# Reading a nanobody interface on a leucine-rich repeat protein, one replacement at a time

The target is a leucine-rich repeat domain-containing protein from Okeania.

Target sequence, numbered sequentially from the first residue shown: MNFPKTNQQNQIPRRFRERIQVAKDKKLKELNLSNVSLSRDDEILTEIPTEVWKLEQLEVLNLRNNQLTNISESISKLTNLTRLYLGGNQLTTIPDSISKLRNLTGLDLSDNQLKNIPESISKLINLTGLYLGGNQLTNIPESITQLTNLIRLDLSDNQLTTIPDTNLRN

Starting nanobody, also numbered sequentially rather than by an antibody scheme: EVQLVESGGGLVQPGGSLRLSCTASGMTGFFPAIGWYRQAPGNQRELAATIYGEGGYEYADSVKGRFTISRDKNTVYLQMNSLKPEDTAVYYCHLEQDENDFPPTDYWGQGTQVTVSS

Structure prediction before any mutation:
């Protein structure tokens, strides 16, 4: 007999529930739901709270150092995001809908479990920083060369054998 | 560069009070989270209290109602009242700095010892 997984909306750490409520009440453009690397397990998110998807005004969303294993397609509702920080999670994939976040200038996916990134990442033409260090990537799509605004591209600590020829300056 | 300067630790009897301060310099970017974590011997470092740049306060359940965090510009204070022996720990100032399009970085002070006699 298989038990259904617990609905984690009611298990959101109180501190994050309070922060989400303040962001909702005050129409804040920035929401910090991050942890530090030594946080206790009961203070860590395993899913992004569904109330976050209602905060369409957000420009910065910080979810660093949680235990996220995937990102909901609902991320596409946050079209005003300019910075998305997902470093230090357990992500194995990134949804294609990330490409709808056309205003992104900074995308942090460092220290996850990614084996590839979607080709659609090349549609994020406003990116100036893309951080993919500390993953399990074996390749990077050639289309990444279309991101001509990149100033920072971090590919450290992966399993790459080749890297696309880009015009990045160190 | 970010620098965190802490002060205010010490030895106090149960029920006593201490006030910690931490001054951060070199802060940039959005969403500074600045506050205090603590670590007793043999334990993991855990949140005590934090302030977020967009507003909001965070307290561990174990200190709620007894500790008050406040901020004046780049200095954060932790007023610790009704101290108990289980509050004995090294208290670390913590800053999460978000610098435009860079991943946020965690900075730590050297720590200040708080000892509540048993």
């Amino acid at each position: 007999m298989n038990f259904p997984k617990t609905n984690q909306q009611n298990q959101i750490p109180r501190r994050f529930r309070e922060r989400i409520q303040v962001a909702k009440d005050k129409k804040l453009k920035e929401l910090n739901l991050s942890n530090v690397s030594l946080s206790r397990d009961d203070e860590i998110l395993t899913e992004i709270p569904t109330e976050v998807w209602k905060l369409e005004q957000l420009e910065v969303l910080n979810l660093r150092n949680n235990q996220l294993t995937n990102i909901s397609e609902s991320i596409s509702k946050l079209t005003n995001l300019t910075r998305l920080y997902l470093g230090g999670n357990q992500l194995t994939t990134i949804p294609d809908s990330i490409s709808k976040l056309r205003n992104l200038t900074g995308l942090d996916l460092s220290d996850n479990q990614l084996k590839n990134i979607p080709e659609s990442i090349s549609k994020l033409i406003n990116l100036t920083g893309l951080y993919l260090g500390g993953n399990q990537l074996t390749n990077i799509p050639e289309s990444i060369t279309q991101l001509t605004n990149l100033i920072r591209l971090d590919l450290s600590d992966n399993q790459l054998t080749t890297i696309p020829d880009t015009n990045l300056r160190n | 560069e970010v620098q965190l300067v802490e002060s205010g630790g010490g030895l106090v009897q149960p029920g006593g009070s201490l006030r910690l301060s931490c001054t951060a310099s070199g802060m940039t970017g959005f969403f500074p989270a600045i506050g205090w974590y603590r670590q007793a011997p043999g334990n993991q470092r855990e949140l005590a209290a934090t302030i977020y740049g967009e507003g909001g306060y965070e307290y561990a359940d174990s200190v709620k109602g007894r500790f008050t965090i406040s901020r004046d510009k780049n200095t954060v204070y932790l007023q610790m009242n009704s101290l108990k022996p289980e509050d004995t720990a090294v208290y670390y100032c913590h800053l999460e700095q978000d610098e435009n399009d860079f991943p946020p970085t965690d900075y730590w002070g050297q720590g200040t010892q708080v000892t509540v006699s048993s």

Every structure and every gain, loss or tie described here is a computational estimate, not a laboratory measurement.

## CDR3 beside the target's arginines

The first mutant carries D to G at position 106 of the binder, in CDR3. This replacement renders the binder less potent at binding the target, according to the prediction, so the starting design remains the current lead. In that design, the binder's D106 forms a salt bridge with the target's R64. Glycine has no side chain to offer in return, and the model doesn't settle on a position for it. The likely reason for the drop is simply the lost charge pairing with an arginine.

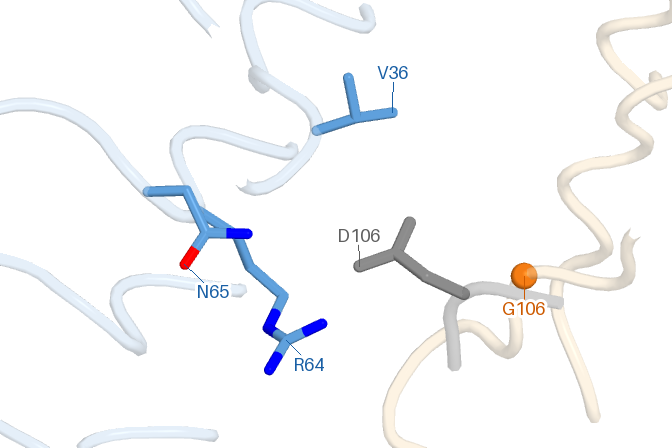
Close-up of D to G at position 106 of the binder, with the old side chain in gray, the new one in orange and target residues V36, R64 and N65 in blue. Throughout, dashed lines are the polar contacts of just the one model drawn; the discussion ignores those that don't recur across predictions.

The next mutant stays in CDR3 and replaces N with F at position 100. When you put this phenylalanine into the binder, predicted affinity for the target falls, and by a wide margin. The lead keeps N100. Its asparagine hydrogen-bonds to the target's R83, whereas F100 has no clearly modelled placement. Phenylalanine's side chain can't form an ordinary hydrogen bond, so a polar contact with an arginine has probably been traded for an aromatic ring that finds no good home.

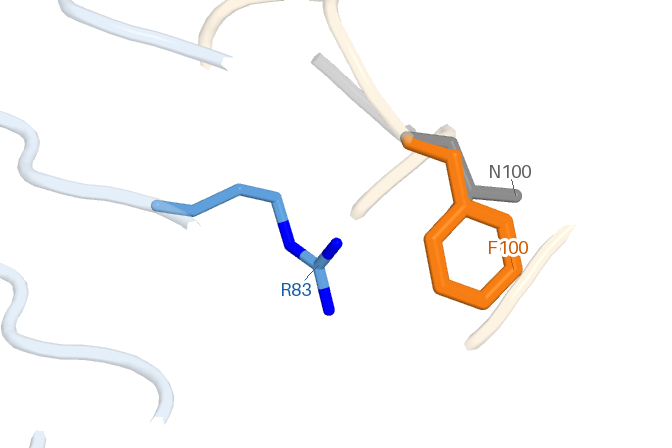
Close-up of N to F at position 100 of the binder, with target residue R83.

Two positions along, the mutant has F to R at position 102. When this arginine is introduced into the current lead, predicted binding to the target improves, and R102 is carried forward. The original F102 rests against the target's R152. The new arginine keeps that contact and also lies against the target's Y131, while the neighbouring N100 gains a backbone hydrogen bond to the target's Y85. R102 does sit near a like charge on R152, which should count against it. The gain may come from the broader contact that a long side chain allows, outweighing that repulsion.

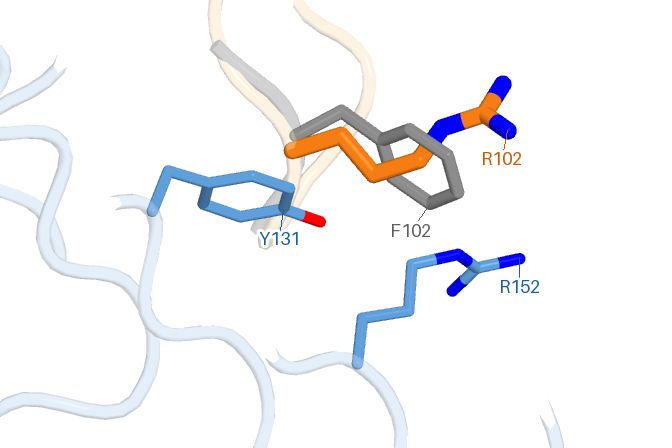
Close-up of F to R at position 102 of the binder, with target residues Y131 and R152.

## CDR1 beside the target's N32

In CDR1, the mutant has P to S at position 32 of the binder. Per the model, this replacement probably boosts affinity for the target, and the serine joins the current lead. The contacts say little about why. P32 has no lasting contact with the target, and S32 does no more than graze the target's N32. A small polar side chain is a reasonable neighbour for an asparagine, but so light a touch is thin support for the predicted gain.

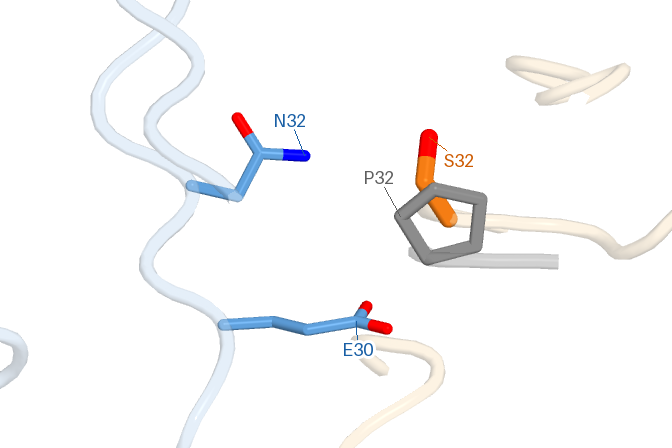
Close-up of P to S at position 32 of the binder, with target residues E30 and N32.

## Along CDR3, from E96 to P104

Back in CDR3, the mutant shortens an acid: E to D at position 96. The replacement renders the binder far less potent at binding the target, in the model's estimate, and the lead keeps E96. That glutamate hydrogen-bonds to the target's N32 and N62 and forms a salt bridge with the target's R64. Aspartate carries the same charge and retains both the N32 hydrogen bond and the R64 salt bridge, but the contact with N62 is gone. Since charge is unchanged, the shorter side chain is the probable culprit.

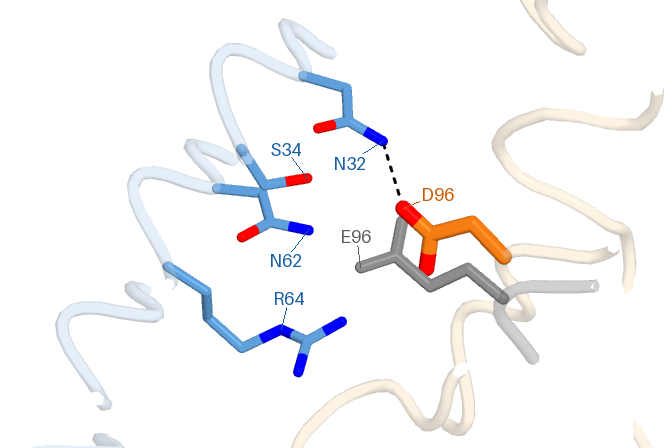
Close-up of E to D at position 96 of the binder, with target residues N32, S34, N62 and R64.

At position 101 the mutant has D to P. When you put proline here, predicted affinity for the target holds, and the lead goes on with D101. That result sits oddly with the contacts. In the lead, D101 hydrogen-bonds to the target's T105 and T128 and makes a backbone hydrogen bond to Y131. P101 makes only glancing contact with the target's T128, Y131 and I151. Nearby, the binder's D98 no longer lies against the target's Y85, and N100 exchanges its hydrogen bond to R83 for packing against that same arginine. The contacts don't explain how so much can be lost without a predicted cost.

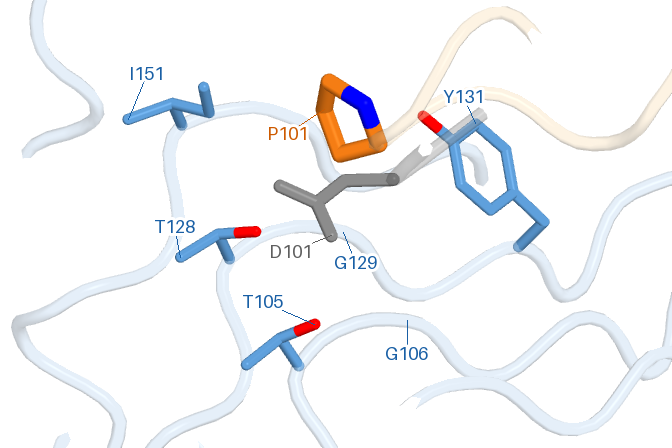
Close-up of D to P at position 101 of the binder, with target residues T105, G106, T128, G129, Y131 and I151.

Position 100 comes up again, this time as N to D. When this aspartate is introduced into the current lead, predicted binding to the target holds steady, so N100 stays. The asparagine has a hydrogen bond to the target's R83 and a backbone hydrogen bond to Y85. The aspartate forms a salt bridge with R83, but the backbone contact with Y85 disappears. A stronger charge pairing and a lost hydrogen bond may roughly cancel. Set beside the phenylalanine mutant, this suggests that a side chain able to make a polar contact with R83 is what matters here.

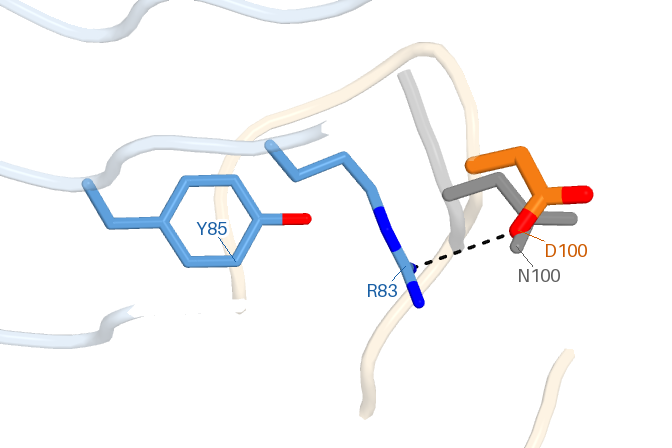
Close-up of N to D at position 100 of the binder, with target residues R83 and Y85.

The next mutant has P to E at position 104. Per the model, this replacement probably lowers affinity for the target, and steeply; P104 remains in the lead. The proline lies against the target's R64 and Y85, and its backbone hydrogen-bonds to R64. A glutamate might be expected to welcome an arginine next door, yet the model gives E104 no well-defined position. The spot is perhaps better suited to a nonpolar side chain than to a charged one.

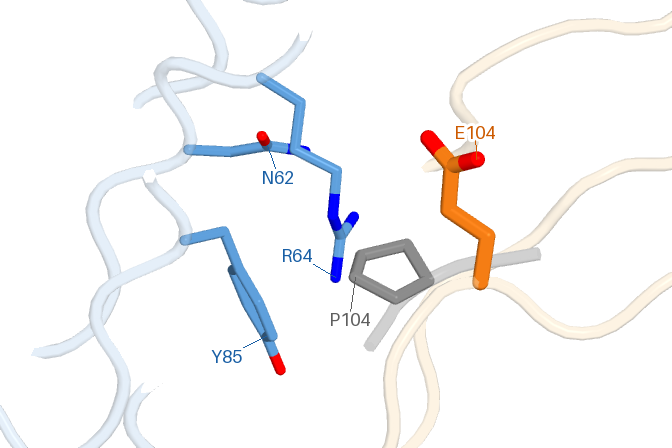
Close-up of P to E at position 104 of the binder, with target residues N62, R64 and Y85.

Its neighbour changes in the following mutant, P to L at position 103. The leucine renders the binder less potent at binding the target, so the model predicts, and P103 is kept. Here the contact lists are no help: proline and leucine both rest against the target's D108 and Y131. Leucine is bulkier and more flexible than proline, which could matter in a loop, but nothing in the modelled contacts shows that it does.

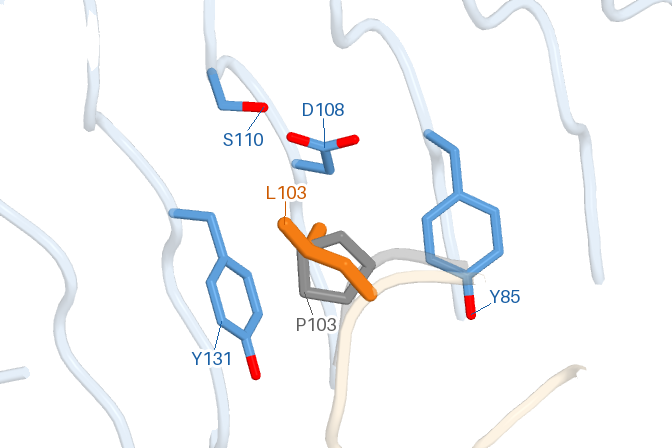
Close-up of P to L at position 103 of the binder, with target residues Y85, D108, S110 and Y131.

## CDR2 facing the target's R19 and E30

In CDR2, the mutant has G to R at position 53 of the binder. When you put this arginine into the binder, predicted affinity for the target rises, and R53 becomes part of the current lead. The glycine makes no lasting contact with the target. The arginine forms a salt bridge with the target's E30, and the binder's E54 next to it gains a side-chain hydrogen bond to the backbone of E30. R53 also comes near the like-charged R83 of the target. The attraction to E30 probably outweighs that repulsion.

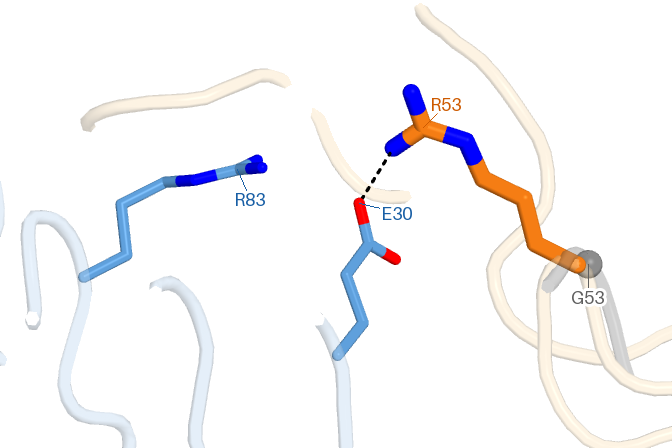
Close-up of G to R at position 53 of the binder, with target residues E30 and R83.

One residue earlier, the mutant has Y to N at position 52. When the asparagine is introduced into the current lead, predicted binding to the target declines sharply, and Y52 is retained. This tyrosine hydrogen-bonds to the target's R19 and lies across R19 and N32. Asparagine keeps the hydrogen bond but not the packing. Other CDR2 contacts go too: E54 loses its hydrogen bonds to the backbone of the target's K29 and E30, and E58 no longer rests against R15. The loss of a large aromatic surface is the most likely cause, since the hydrogen bond to R19 survives.

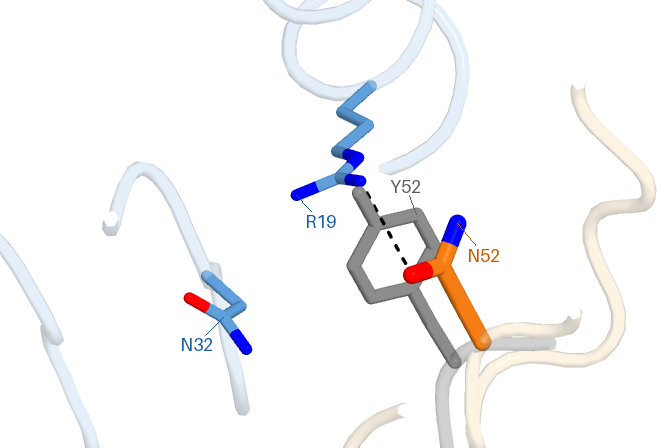
Close-up of Y to N at position 52 of the binder, with target residues R19 and N32.

At position 54 the mutant has E to Q. Per the model, this replacement probably does not alter affinity for the target, and the lead continues with E54. The glutamate rests against the target's L28 and E30 and hydrogen-bonds to the backbone of K29 and E30, despite lying close to the like charge of E30. Glutamine keeps the packing and the K29 hydrogen bond, gives up the one to E30 and removes the clash of charges. Elsewhere, the binder's D101 picks up a salt bridge with the target's R152. Relief from repulsion may offset the lost hydrogen bond.

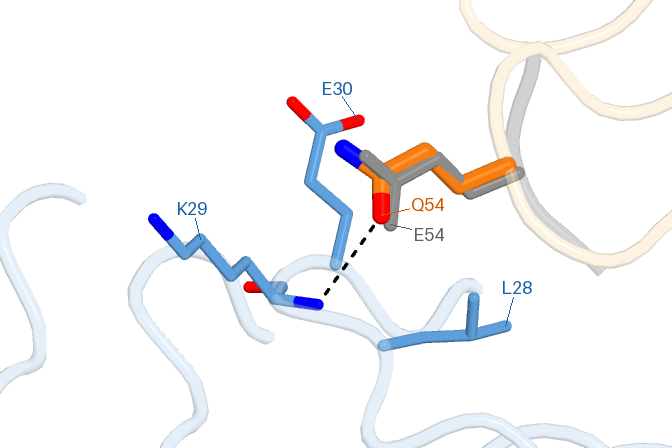
Close-up of E to Q at position 54 of the binder, with target residues L28, K29 and E30.

## Across the three loops

Position 106 in CDR3 returns with D to E. The longer acid renders the binder less potent at binding the target, by the model's reckoning, and D106 stays. Although the charge is the same, E106 does not keep the salt bridge with the target's R64. It lies against the target's V36 and hydrogen-bonds to the backbone of S37 instead. The disturbance spreads: the binder's E96 loses its own salt bridge with R64, N100 its hydrogen bond to R83, and D101 its backbone hydrogen bond to Y131. The extra length probably suits this position poorly.

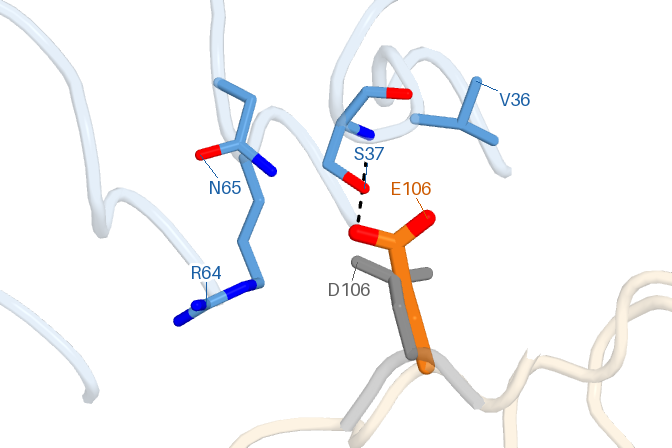
Close-up of D to E at position 106 of the binder, with target residues V36, S37, R64 and N65.

In CDR1, the mutant has F to Q at position 30 of the binder. When you put glutamine here, predicted affinity for the target holds, and F30 remains by default. In the current lead F30 has no lasting contact with the target, and neither does Q30. The one recorded shift is the loss of D101's backbone hydrogen bond to the target's Y131. With neither side chain engaged, a neutral result is unsurprising.

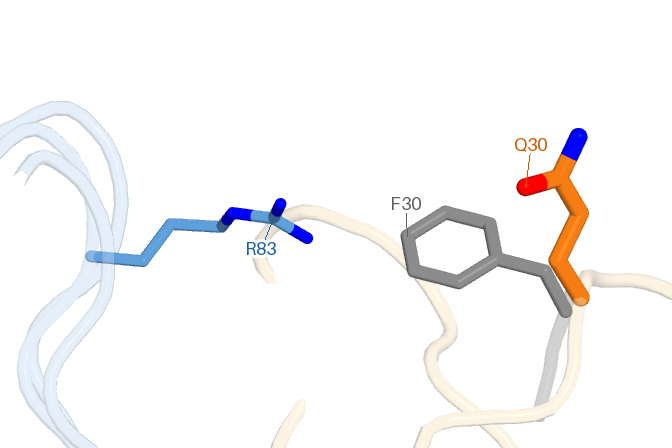
Close-up of F to Q at position 30 of the binder, with target residue R83.

CDR2 then offers a second look at position 53, with R to L. When the leucine is introduced into the current lead, predicted binding to the target declines, so R53 is kept. The arginine's salt bridge with the target's E30 vanishes, and L53 finds no lasting contact of its own. D101 gains a salt bridge with the target's R152, but the overall prediction still drops. Like the earlier glycine, leucine cannot pair with E30, which supports the idea that positive charge is useful here.

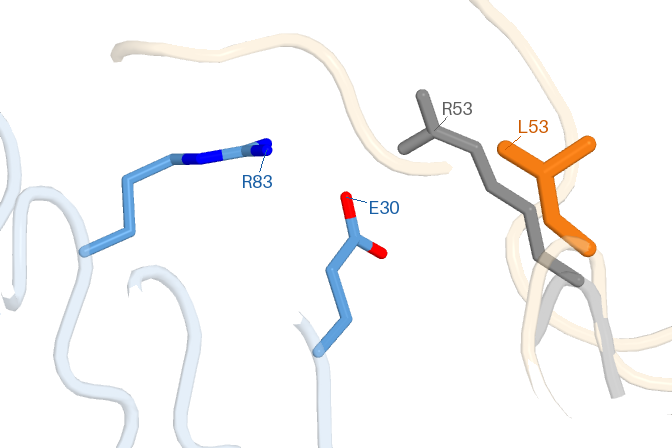
Close-up of R to L at position 53 of the binder, with target residues E30 and R83.

## CDR3 around the target's R64

At position 104 the mutant now has P to L. Per the model, this replacement probably boosts affinity for the target, and L104 enters the current lead. The leucine preserves the proline's packing against the target's R64 and Y85 and the backbone hydrogen bond to R64, and adds contact with N62. Around it, S32 now hydrogen-bonds to the target's N32 and Y37 rests against S37. D98 loses its hydrogen bond to Y85, while N100's hydrogen bond to R83 now comes from its backbone. The larger nonpolar side chain probably fills this site better than proline, consistent with the poor showing of glutamate.

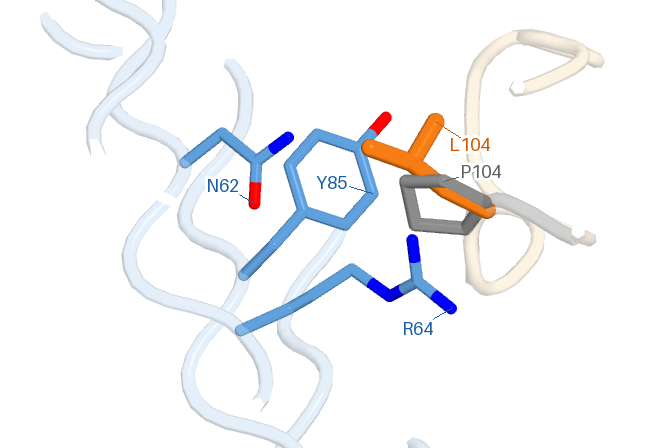
Close-up of P to L at position 104 of the binder, with target residues N62, R64 and Y85.

The next mutant has D to S at position 106. Serine renders the binder less potent at binding the target, again as a prediction, and D106 stays in place. The salt bridge with the target's R64 gives way to a fleeting contact. The binder's S32 also loses its hydrogen bond to N32, and Y37 its packing against S37. Serine is small and polar but uncharged, so it probably cannot replace aspartate's pull on R64.

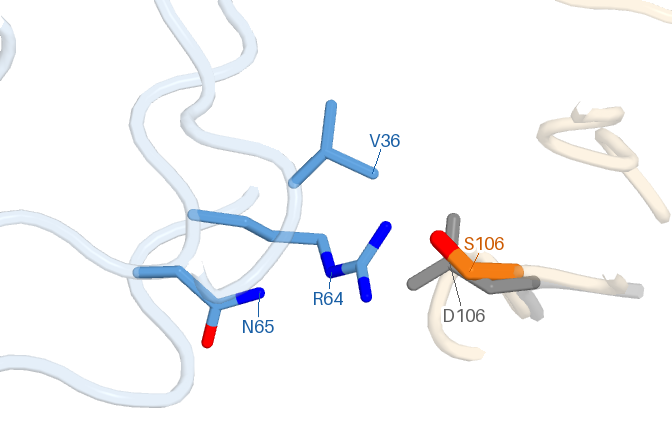
Close-up of D to S at position 106 of the binder, with target residues V36, R64 and N65.

At position 96 the mutant has E to S. When you put this serine into the binder, predicted affinity for the target falls by a large amount, and E96 is retained. The hydrogen bonds to the target's N32 and N62 are gone, and only a faint contact with R64 is left of the salt bridge. S32 loses its hydrogen bond to N32 as well. Serine lacks both the charge and the length of glutamate, which probably accounts for the fall.

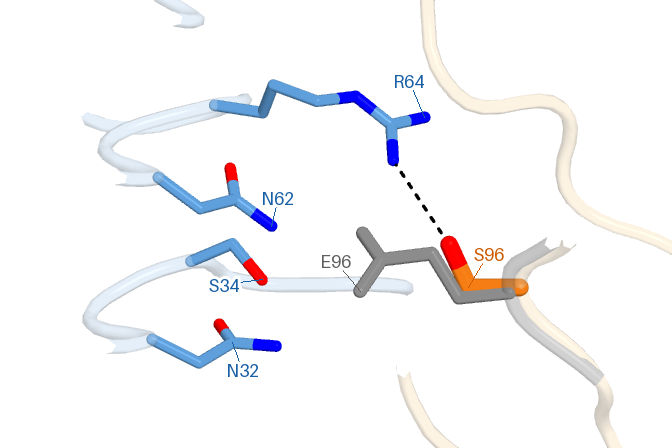
Close-up of E to S at position 96 of the binder, with target residues N32, S34, N62 and R64.

## The finished binder

The overall best design is the lead with S32, R53, R102 and L104, and it is predicted to bind far better than the starting nanobody.

Final binder sequence: EVQLVESGGGLVQPGGSLRLSCTASGMTGFFSAIGWYRQAPGNQRELAATIYREGGYEYADSVKGRFTISRDKNTVYLQMNSLKPEDTAVYYCHLEQDENDRPLTDYWGQGTQVTVSS

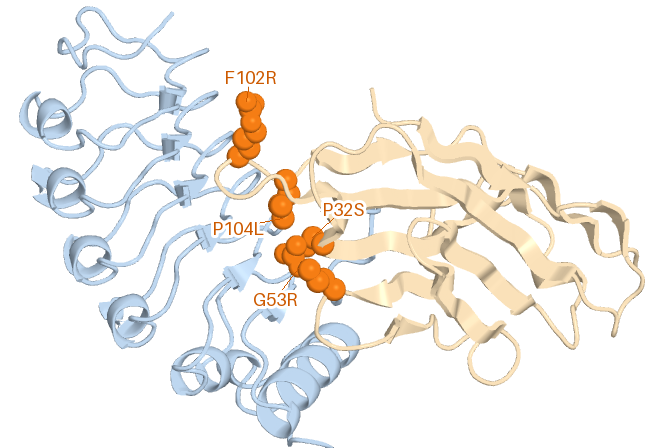
The whole final complex, with the target in pale blue, the binder in pale orange and the side chains that differ from the start shown as orange spheres.

## What this target wants from a binder

The predictions favor acids of the right length around the target's R64. At position 96 the binder needs glutamate: even aspartate costs a great deal. At position 106 it needs aspartate, since glycine, serine and glutamate all do worse. Charge alone is therefore not enough at either position.

Beside R83, position 100 accepts asparagine or aspartate but not phenylalanine, so a polar side chain is the safer choice. In CDR2, position 52 calls for tyrosine's aromatic bulk against R19 and N32, and position 53 for an arginine that can pair with E30. Position 54 tolerates either glutamate or glutamine.

Position 104 favors a nonpolar side chain, with leucine ahead of proline and glutamate far behind. Next to it, position 103 is better left as proline, though the contacts don't say why. Arginine is preferred to phenylalanine at position 102 and serine to proline at position 32, but each rests on a single comparison with only a partial explanation. Positions 30 and 101 look more forgiving in the replacements tried, even though D101 appears well connected.

The things to avoid are shortening or neutralizing E96, altering D106, trimming Y52 and placing a negative charge at position 104. The modelled salt bridges from the binder's E58, D61, K64 and D98 to the target's R15 and R19, R14, E18 and R83 look worth preserving, but no replacement tests them.